A tryptophan sits in a loop of our target, a MarR family transcriptional regulator from Pandoraea, with arginine and lysine nearby and a helical patch alongside. Our binder is a helical miniprotein of 87 residues. Every structure and effect we discuss is a model's prediction, plausible but untested by experiment.

Here is the target: MPSSKATDAAPTSSALSAATAASAEPVHKRSKTRRAIQRTKRLDIRLKRVYDAPDPADGQRVLADRLWPRGLAKAKANIDFWAKDVTPSTALRQWFHQHPEQFDEFRQRFLDELALLDADRNAMLADLRERLATGPVTLLTAAHRLEDDDTHTHLHVLRDFLESH

Here is the starting binder: NELEELYERYQRLKRAFEEIVEEALERGANPVEYLEKQFREMLEEVGPDFFEEVIQEVLLEQFPDDFEEFEAEFERFYEIFDAFLRR

Here is the predicted structure of the unmutated complex.
Amino acid sequence: MPSSKATDAAPTSSALSAATAASAEPVHKRSKTRRAIQRTKRLDIRLKRVYDAPDPADGQRVLADRLWPRGLAKAKANIDFWAKDVTPSTALRQWFHQHPEQFDEFRQRFLDELALLDADRNAMLADLRERLATGPVTLLTAAHRLEDDDTHTHLHVLRDFLESH
Amino acid sequence: NELEELYERYQRLKRAFEEIVEEALERGANPVEYLEKQFREMLEEVGPDFFEEVIQEVLLEQFPDDFEEFEAEFERFYEIFDAFLRR
């Protein structure tokens, strides 16, 4: 009896590779690429206030606010990328400030804006995805709502979008 | 609807501010001080959040490769418009 059943039972990765693999080399490289695409665990997205102390575990530190934070010098900010396009438009942000009870509508409108950026192949969104593919990303905001442990922030919407697309 | 009107208002204001900043730079004037001269009566209409976001975006576009100049002009903006921007 072949004890290779355990080896055969690991065809989860072999089955995917066997369809395309004529060789072991392609299987290994394709397996890593497929895992990055297929597993949400591969996306390590953290949310922090930009004023919180940096931590080596933060990985790539990405400011996801439309505005540069008041009183924060770039030299001290420890920000790797300012993804200002991948944020609610100025009009949507102002609208939500006037209608804070309507988070569901804000969320839907922001998801619509993100879908348009994606359809337009926005360079900042593409850059953010490349960073996510290589390791942890911490999304940063100056917004007070994150400080209050509020899950109704644009960062939560952005994270959901990135994890679903 | 209301959100569409806000989008259109933003675009109109952004274009107006871009034109004035470009004119200031052509004349060798400081763009934020030139904006103050040209826009005092409009400040009540635009609201502080809208004004701040339009100005920062315009300054970023005018100084795309010189973040230190953007920071300096952004700080000058706050110094000049502080009373309007405070709540």
């Amino acid at each position: 009896m072949p004890s290779s059943k355990a080896t055969d039972a690991a065809p989860t990765s072999s089955a995917l590779s066997a369809a395309t693999a004529a060789s072991a080399e392609p299987v290994h490289k394709r397996s890593k690429t497929r895992r990055a695409i297929q597993r949400t665990k591969r996306l390590d997205i953290r949310l922090k206030r930009v004023y919180d102390a940096p931590d080596p575990a933060d990985g790539q530190r990405v400011l996801a606010d439309r505005l540069w934070p008041r009183g924060l010098a770039k030299a001290k900010a420890n920000i790797d990328f300012w993804a200002k396009d991948v944020t609610p438009s100025t009009a949507l942000r102002q609208w939500f400030h006037q209608h804070p009870e309507q988070f569901d509508e804000f969320r839907q409108r922001f998801l619509d804006e993100l879908a348009l950026l994606d359809a337009d192949r926005n360079a900042m969104l593409a850059d953010l995805r490349e960073r996510l593919a290589t390791g942890p990303v911490t999304l940063l905001t100056a917004a007070h709502r994150l400080e209050d442990d509020d899950t109704h922030t644009h960062l939560h919407v952005l994270r959901d979008f990135l994890e679903s697309h | 609807n209301e959100l569409e009107e806000l989008y259109e208002r933003y675009q109109r204001l952004k274009r107006a501010f871009e034109e004035i900043v470009e004119e200031a730079l052509e004349r060798g004037a400081n763009p934020v001080e030139y904006l103050e001269k040209q826009f005092r009566e409009m400040l009540e209409e635009v609201g502080p959040d809208f004004f701040e976001e339009v100005i920062q975006e315009v300054l970023l576009e005018q100084f795309p490769d010189d973040f230190e100049e953007f920071e300096a002009e952004f700080e000058r903006f706050y110094e000049i418009f502080d009373a309007f921007l405070r709540r």

That tryptophan is the target's W68. Mutations always belong to the binder, and each design is built on the best one so far, which we call the reference.

## Design 1

We begin with F50->S and E53->D. F50 rests against the target's T90 and Q94, while E53 touches L67, hydrogen-bonds to T90 and forms a salt bridge with R93. With the reference as baseline, the pair lowers predicted affinity. The model cannot place this binder reliably; shortening both side chains may remove too much contact.

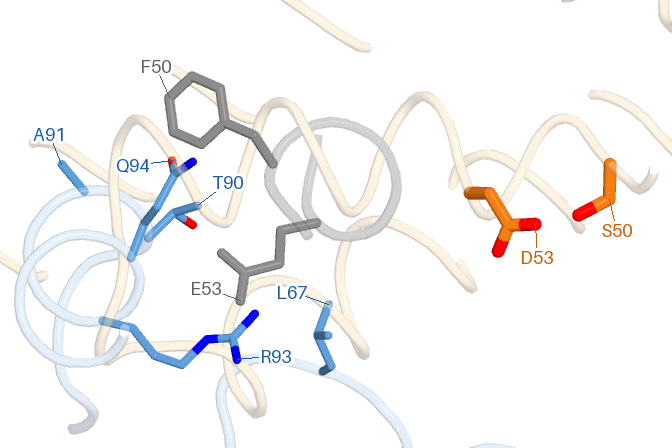
F50->S and E53->D near target T90, R93 and Q94, overlaid on the earlier pose, with old side chains gray, new ones orange and target residues blue. Each close-up shows one of several predicted models, with close polar atoms joined by dashes; only those that persist from model to model count as bonds in the text.

## Design 2

Next come V46->F, L60->E and E71->L. V46 has no steady partner, L60 lies against the target's W82 and K84, and E71 hydrogen-bonds to the backbone of K74. This variant is predicted to bind less strongly. Its pose is uncertain, though a charge may sit poorly against the ring of W82.

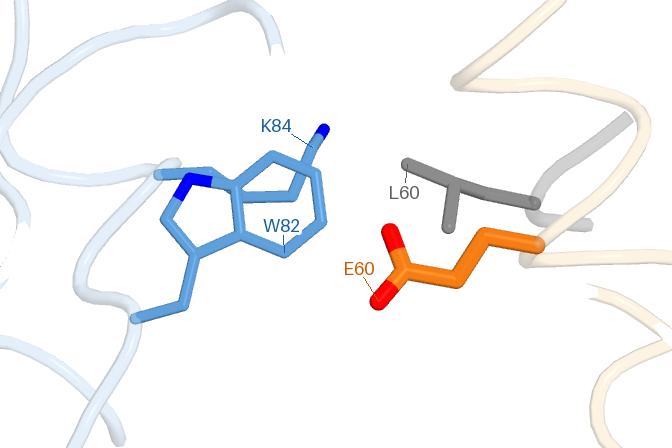
L60->E beside target W82 and K84, overlaid on the earlier pose.

## Design 3

Now take E2->R, Q56->K and Y78->L. On the target, E2 meets W95 and H99, Q56 meets L67 and hydrogen-bonds to the W68 backbone, and Y78 leans on R70. Versus the reference, this is expected to be the weaker binder. No dependable pose emerges, but added positive charge plausibly suits this basic site badly.

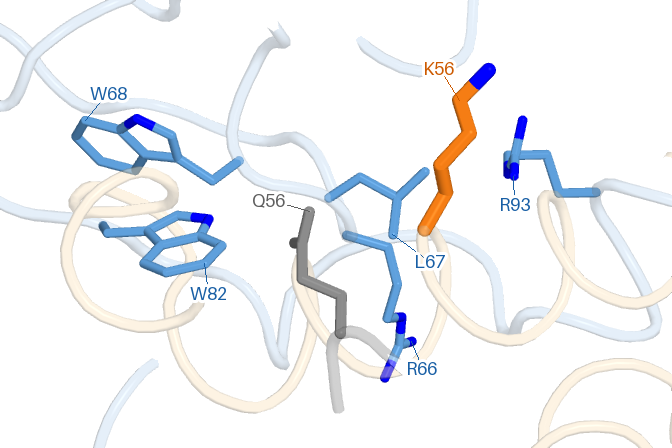
Q56->K near target L67 and W68, overlaid on the earlier pose.

## Design 4

E57->H changes a residue that grazes the target's K84, and E71->A changes the partner of the K74 backbone. Should the binder carry both, its affinity is expected to fall. Placement is again unreliable; losing two acids near lysines may be the cost.

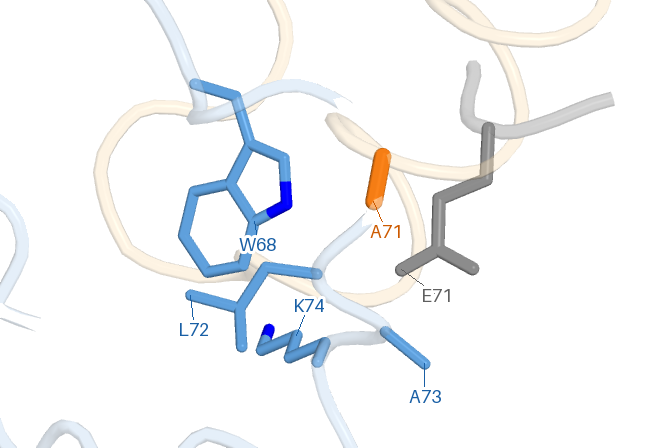
E71->A near target W68 and K74, overlaid on the earlier pose.

## Design 5

L3 nestles against the target's L92, W95 and R109, V46 lacks a steady contact, and E71 holds the K74 backbone. We modify the binder through L3->M, V46->A and E71->K, and predicted affinity falls. Without a trustworthy pose, we can only suspect the lysine introduced near K74. The starting binder remains our reference.

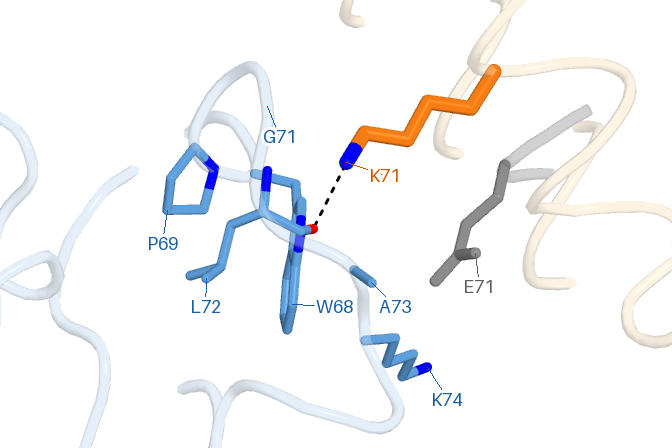
E71->K with target W68, L72 and K74.

## Design 6

F50->M and E53->D revisit the residues facing the target's L67, T90, R93 and Q94. Introducing them is predicted to raise binding, and we keep both. M50 lies against Q94, and D53 preserves the R93 salt bridge. Only position 50 differs from design 1, so methionine apparently supplies nonpolar bulk that serine lacks.

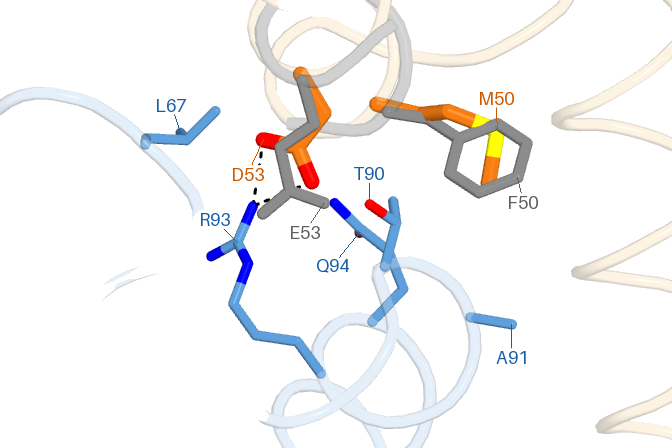
F50->M and E53->D near target T90, R93 and Q94.

## Design 7

Consider L3->I and F74->M. L3 now touches the target's A91, L92, W95 and R109, while the binder's F74 skims W68. Against the reference, predicted affinity rises sharply, and both mutations stay. I3 retains W95 and R109, and M74 has no steady partner. These sparser contacts do not explain the gain.

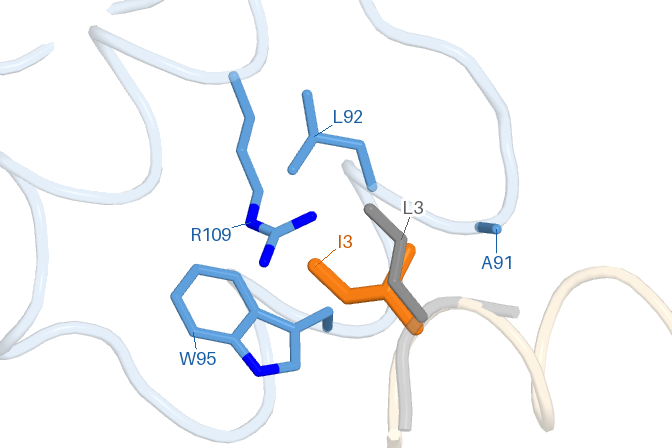
L3->I among target A91, L92, W95 and R109.

## Design 8

Y7->E acts alone, at a position that only brushes the target's A91. The variant is predicted to bind more strongly, and it becomes the reference. E7 still only brushes A91, but the binder's E57 gains a salt bridge to the target's K84. Any benefit seems indirect.

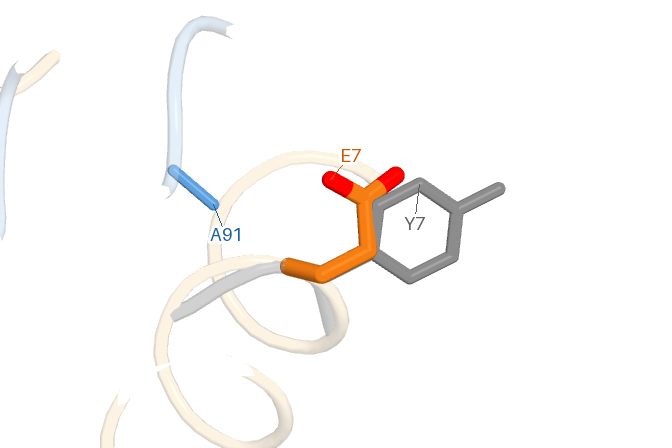
Y7->E beside target A91, with the old binder overlaid on the new pose.

## Design 9

E7->K reverses the charge at that same light contact with the target's A91. Versus the reference, this is predicted to be about as good a binder, so E7 stays. K7 settles against A91 and the E57 bridge disappears. Apparently neither that bridge nor the sign of this charge is decisive.

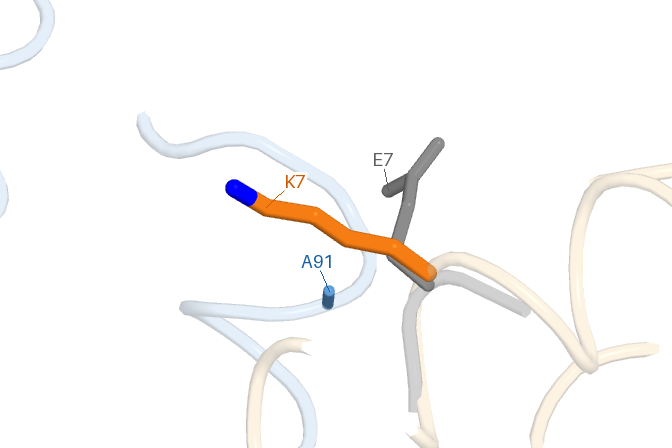
E7->K beside target A91.

## Design 10

With E44->R and F70->R, we change one residue without a steady partner and one that grazes the target's W68. Should the binder carry these, its modelled affinity will fall. Neither arginine finds a lasting contact, and the binder's F67 loses the target's W82. Perhaps F70 helps position its aromatic neighbor.

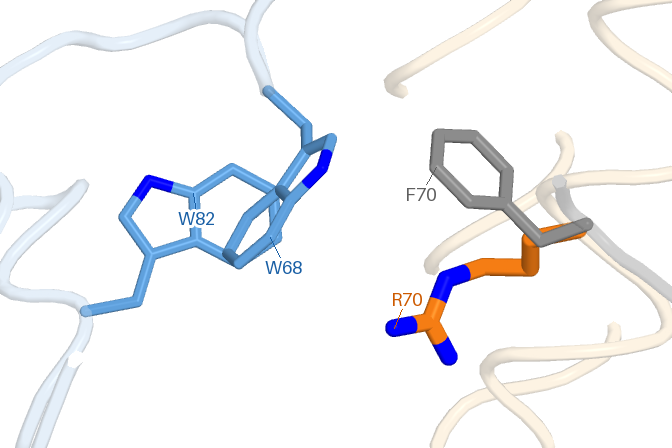
F70->R near target W68 and W82.

## Design 11

E18 has no steady partner, M50 meets the target's Q94, and F67 fits among W68, K74 and W82. We apply E18->R, M50->A and F67->M, and predicted affinity falls steeply. M67 keeps the same neighbors, A50 hardly reaches Q94, and the E57 bridge goes. Lost bulk and a lost ring are both plausible causes.

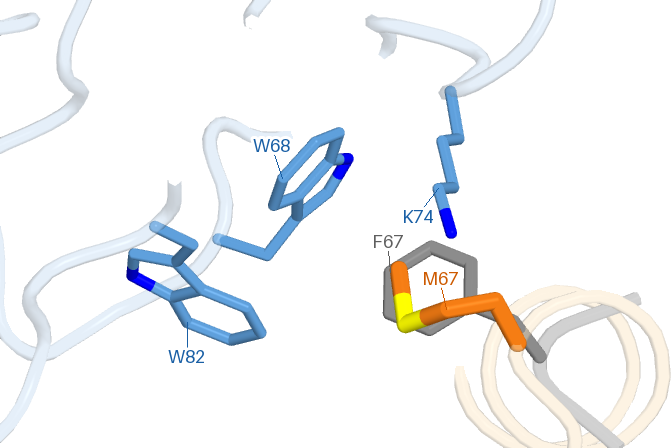
F67->M among target W68, K74 and W82.

## Design 12

M50->S isolates the residue lying against the target's Q94. Introducing it is expected to lower binding. Serine hydrogen-bonds to Q94, but the binder's L6 loses that residue and the E57 bridge opens. A polar bond, it seems, cannot replace the packing of a longer side chain here.

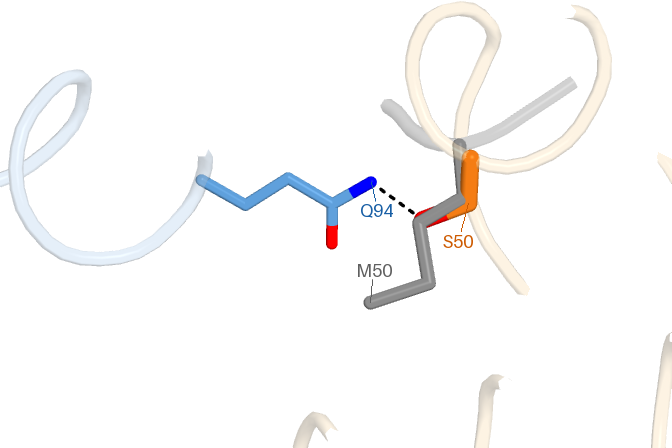
M50->S beside target Q94.

## Design 13

Now we try I3->R and D82->E. I3 touches the target's W95 and R109, and the binder's D82 pairs with R70. Relative to the reference, predicted affinity drops sharply. E82 keeps its salt bridge, but R3 brings positive charge close to R109, and the binder's E2, L6 and E57 lose contacts. Repulsion is the likeliest explanation.

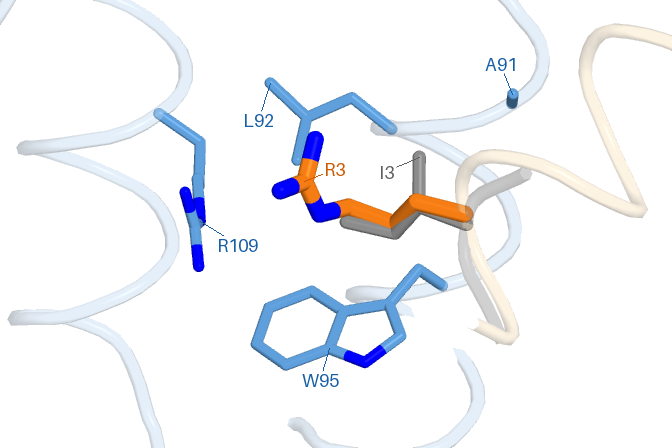
I3->R near target W95 and R109.

## Design 14

Here we combine L6->F, F70->A and D82->N. On the target, L6 meets A91, Q94 and W95, F70 skims W68, and D82 pairs with R70. This variant is expected to bind far less strongly. No reliable pose is found, so crowding at position 6, a missing ring at 70 and a neutralized acid all remain suspects.

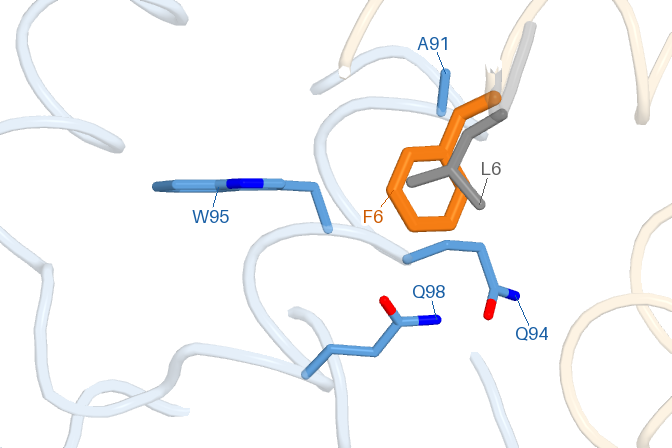
L6->F near target A91, Q94 and W95, overlaid on the earlier pose.

## Design 15

Next are L6->I, D49->E and L60->F. L6 meets the target's A91, Q94 and W95, D49 grazes Q94, and L60 lies against W82 and K84. Versus the reference, this is predicted to be the stronger binder, and all three carry forward. I6 keeps A91 and W95, E49 hydrogen-bonds to H97, and F60 sets a ring against W82. The binder's I3 gains A91, while D53 loses a hydrogen bond to T90. Longer reach and aromatic packing may both help.

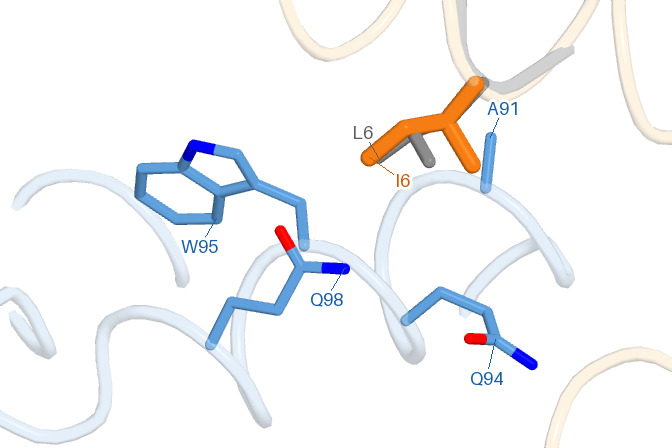
L6->I near target A91, Q94 and W95.

## Design 16

E52 touches the target's L67, E71 bonds to the K74 backbone, and E79 has no steady partner. Should the binder carry E52->P, E71->L and E79->R, its affinity is predicted to fall. P52 scarcely reaches L67, L71 trades the hydrogen bond for contact with W68, and E49 lets go of H97. Proline may also strain its helix.

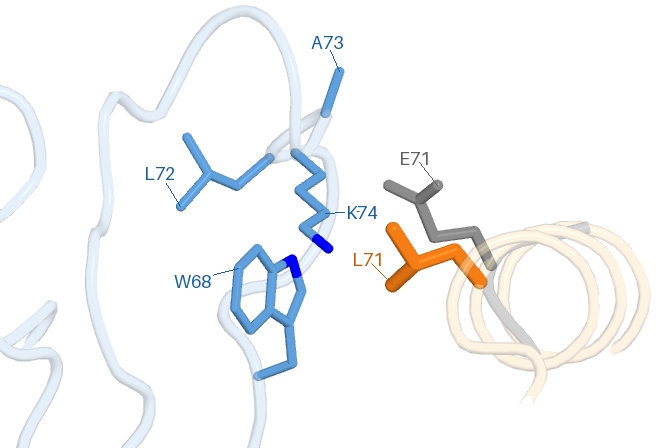
E71->L near target W68 and K74.

## Design 17

M50->S and E71->L alter the partners of the target's Q94 and K74 backbone. With both in place, predicted affinity falls steeply. S50 only brushes Q94, although L71 touches W68 and K74, and F70 reaches W82. Serine alone cost less on an earlier reference, which suggests that losing E71 adds to the damage.

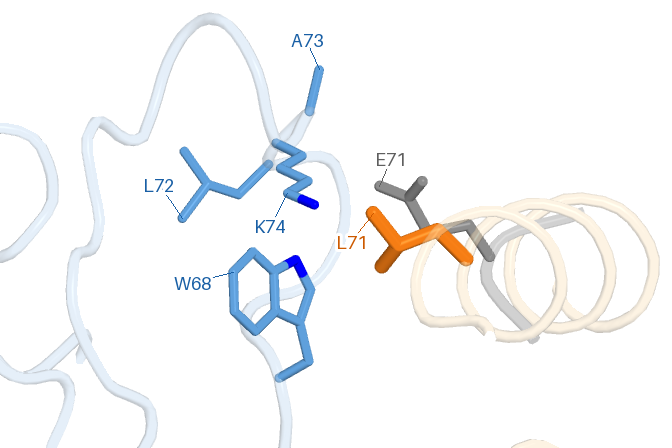
E71->L beside target W68 and K74.

## What the target wants

The best binder is design 15, predicted to bind far more strongly than the start, with a confidently modelled interface. It carries L3->I, L6->I, Y7->E, D49->E, F50->M, E53->D, L60->F and F74->M.

Here is its sequence: NEIEEIEERYQRLKRAFEEIVEEALERGANPVEYLEKQFREMLEEVGPEMFEDVIQEVLFEQFPDDFEEFEAEMERFYEIFDAFLRR

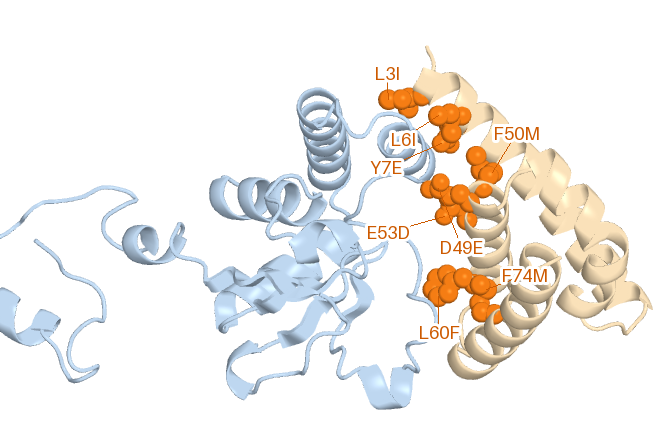
The final complex, target pale blue and binder pale orange, with mutated side chains as orange spheres.

The predictions favor nonpolar side chains along the target's helical patch: isoleucines at binder positions 3 and 6 against A91 and W95, and methionine at 50 against Q94. Around the target's W68 and W82, they favor phenylalanines at 60, 67 and 70.

Polar partners complete the modelled interface, with the binder's D53, E57 and D82 pairing with the target's R93, K84 and R70. The binder's E2 and E49 hydrogen-bond to H99 and H97, while Q56 and E71 hold the backbone of the target's loop.

The predictions argue against a small residue at 50, positive charge near the target's R109, stripping the aromatic rings, and replacing E71. Most of these mutations came in groups, so the best-supported single lesson is to keep a sizable nonpolar side chain at position 50.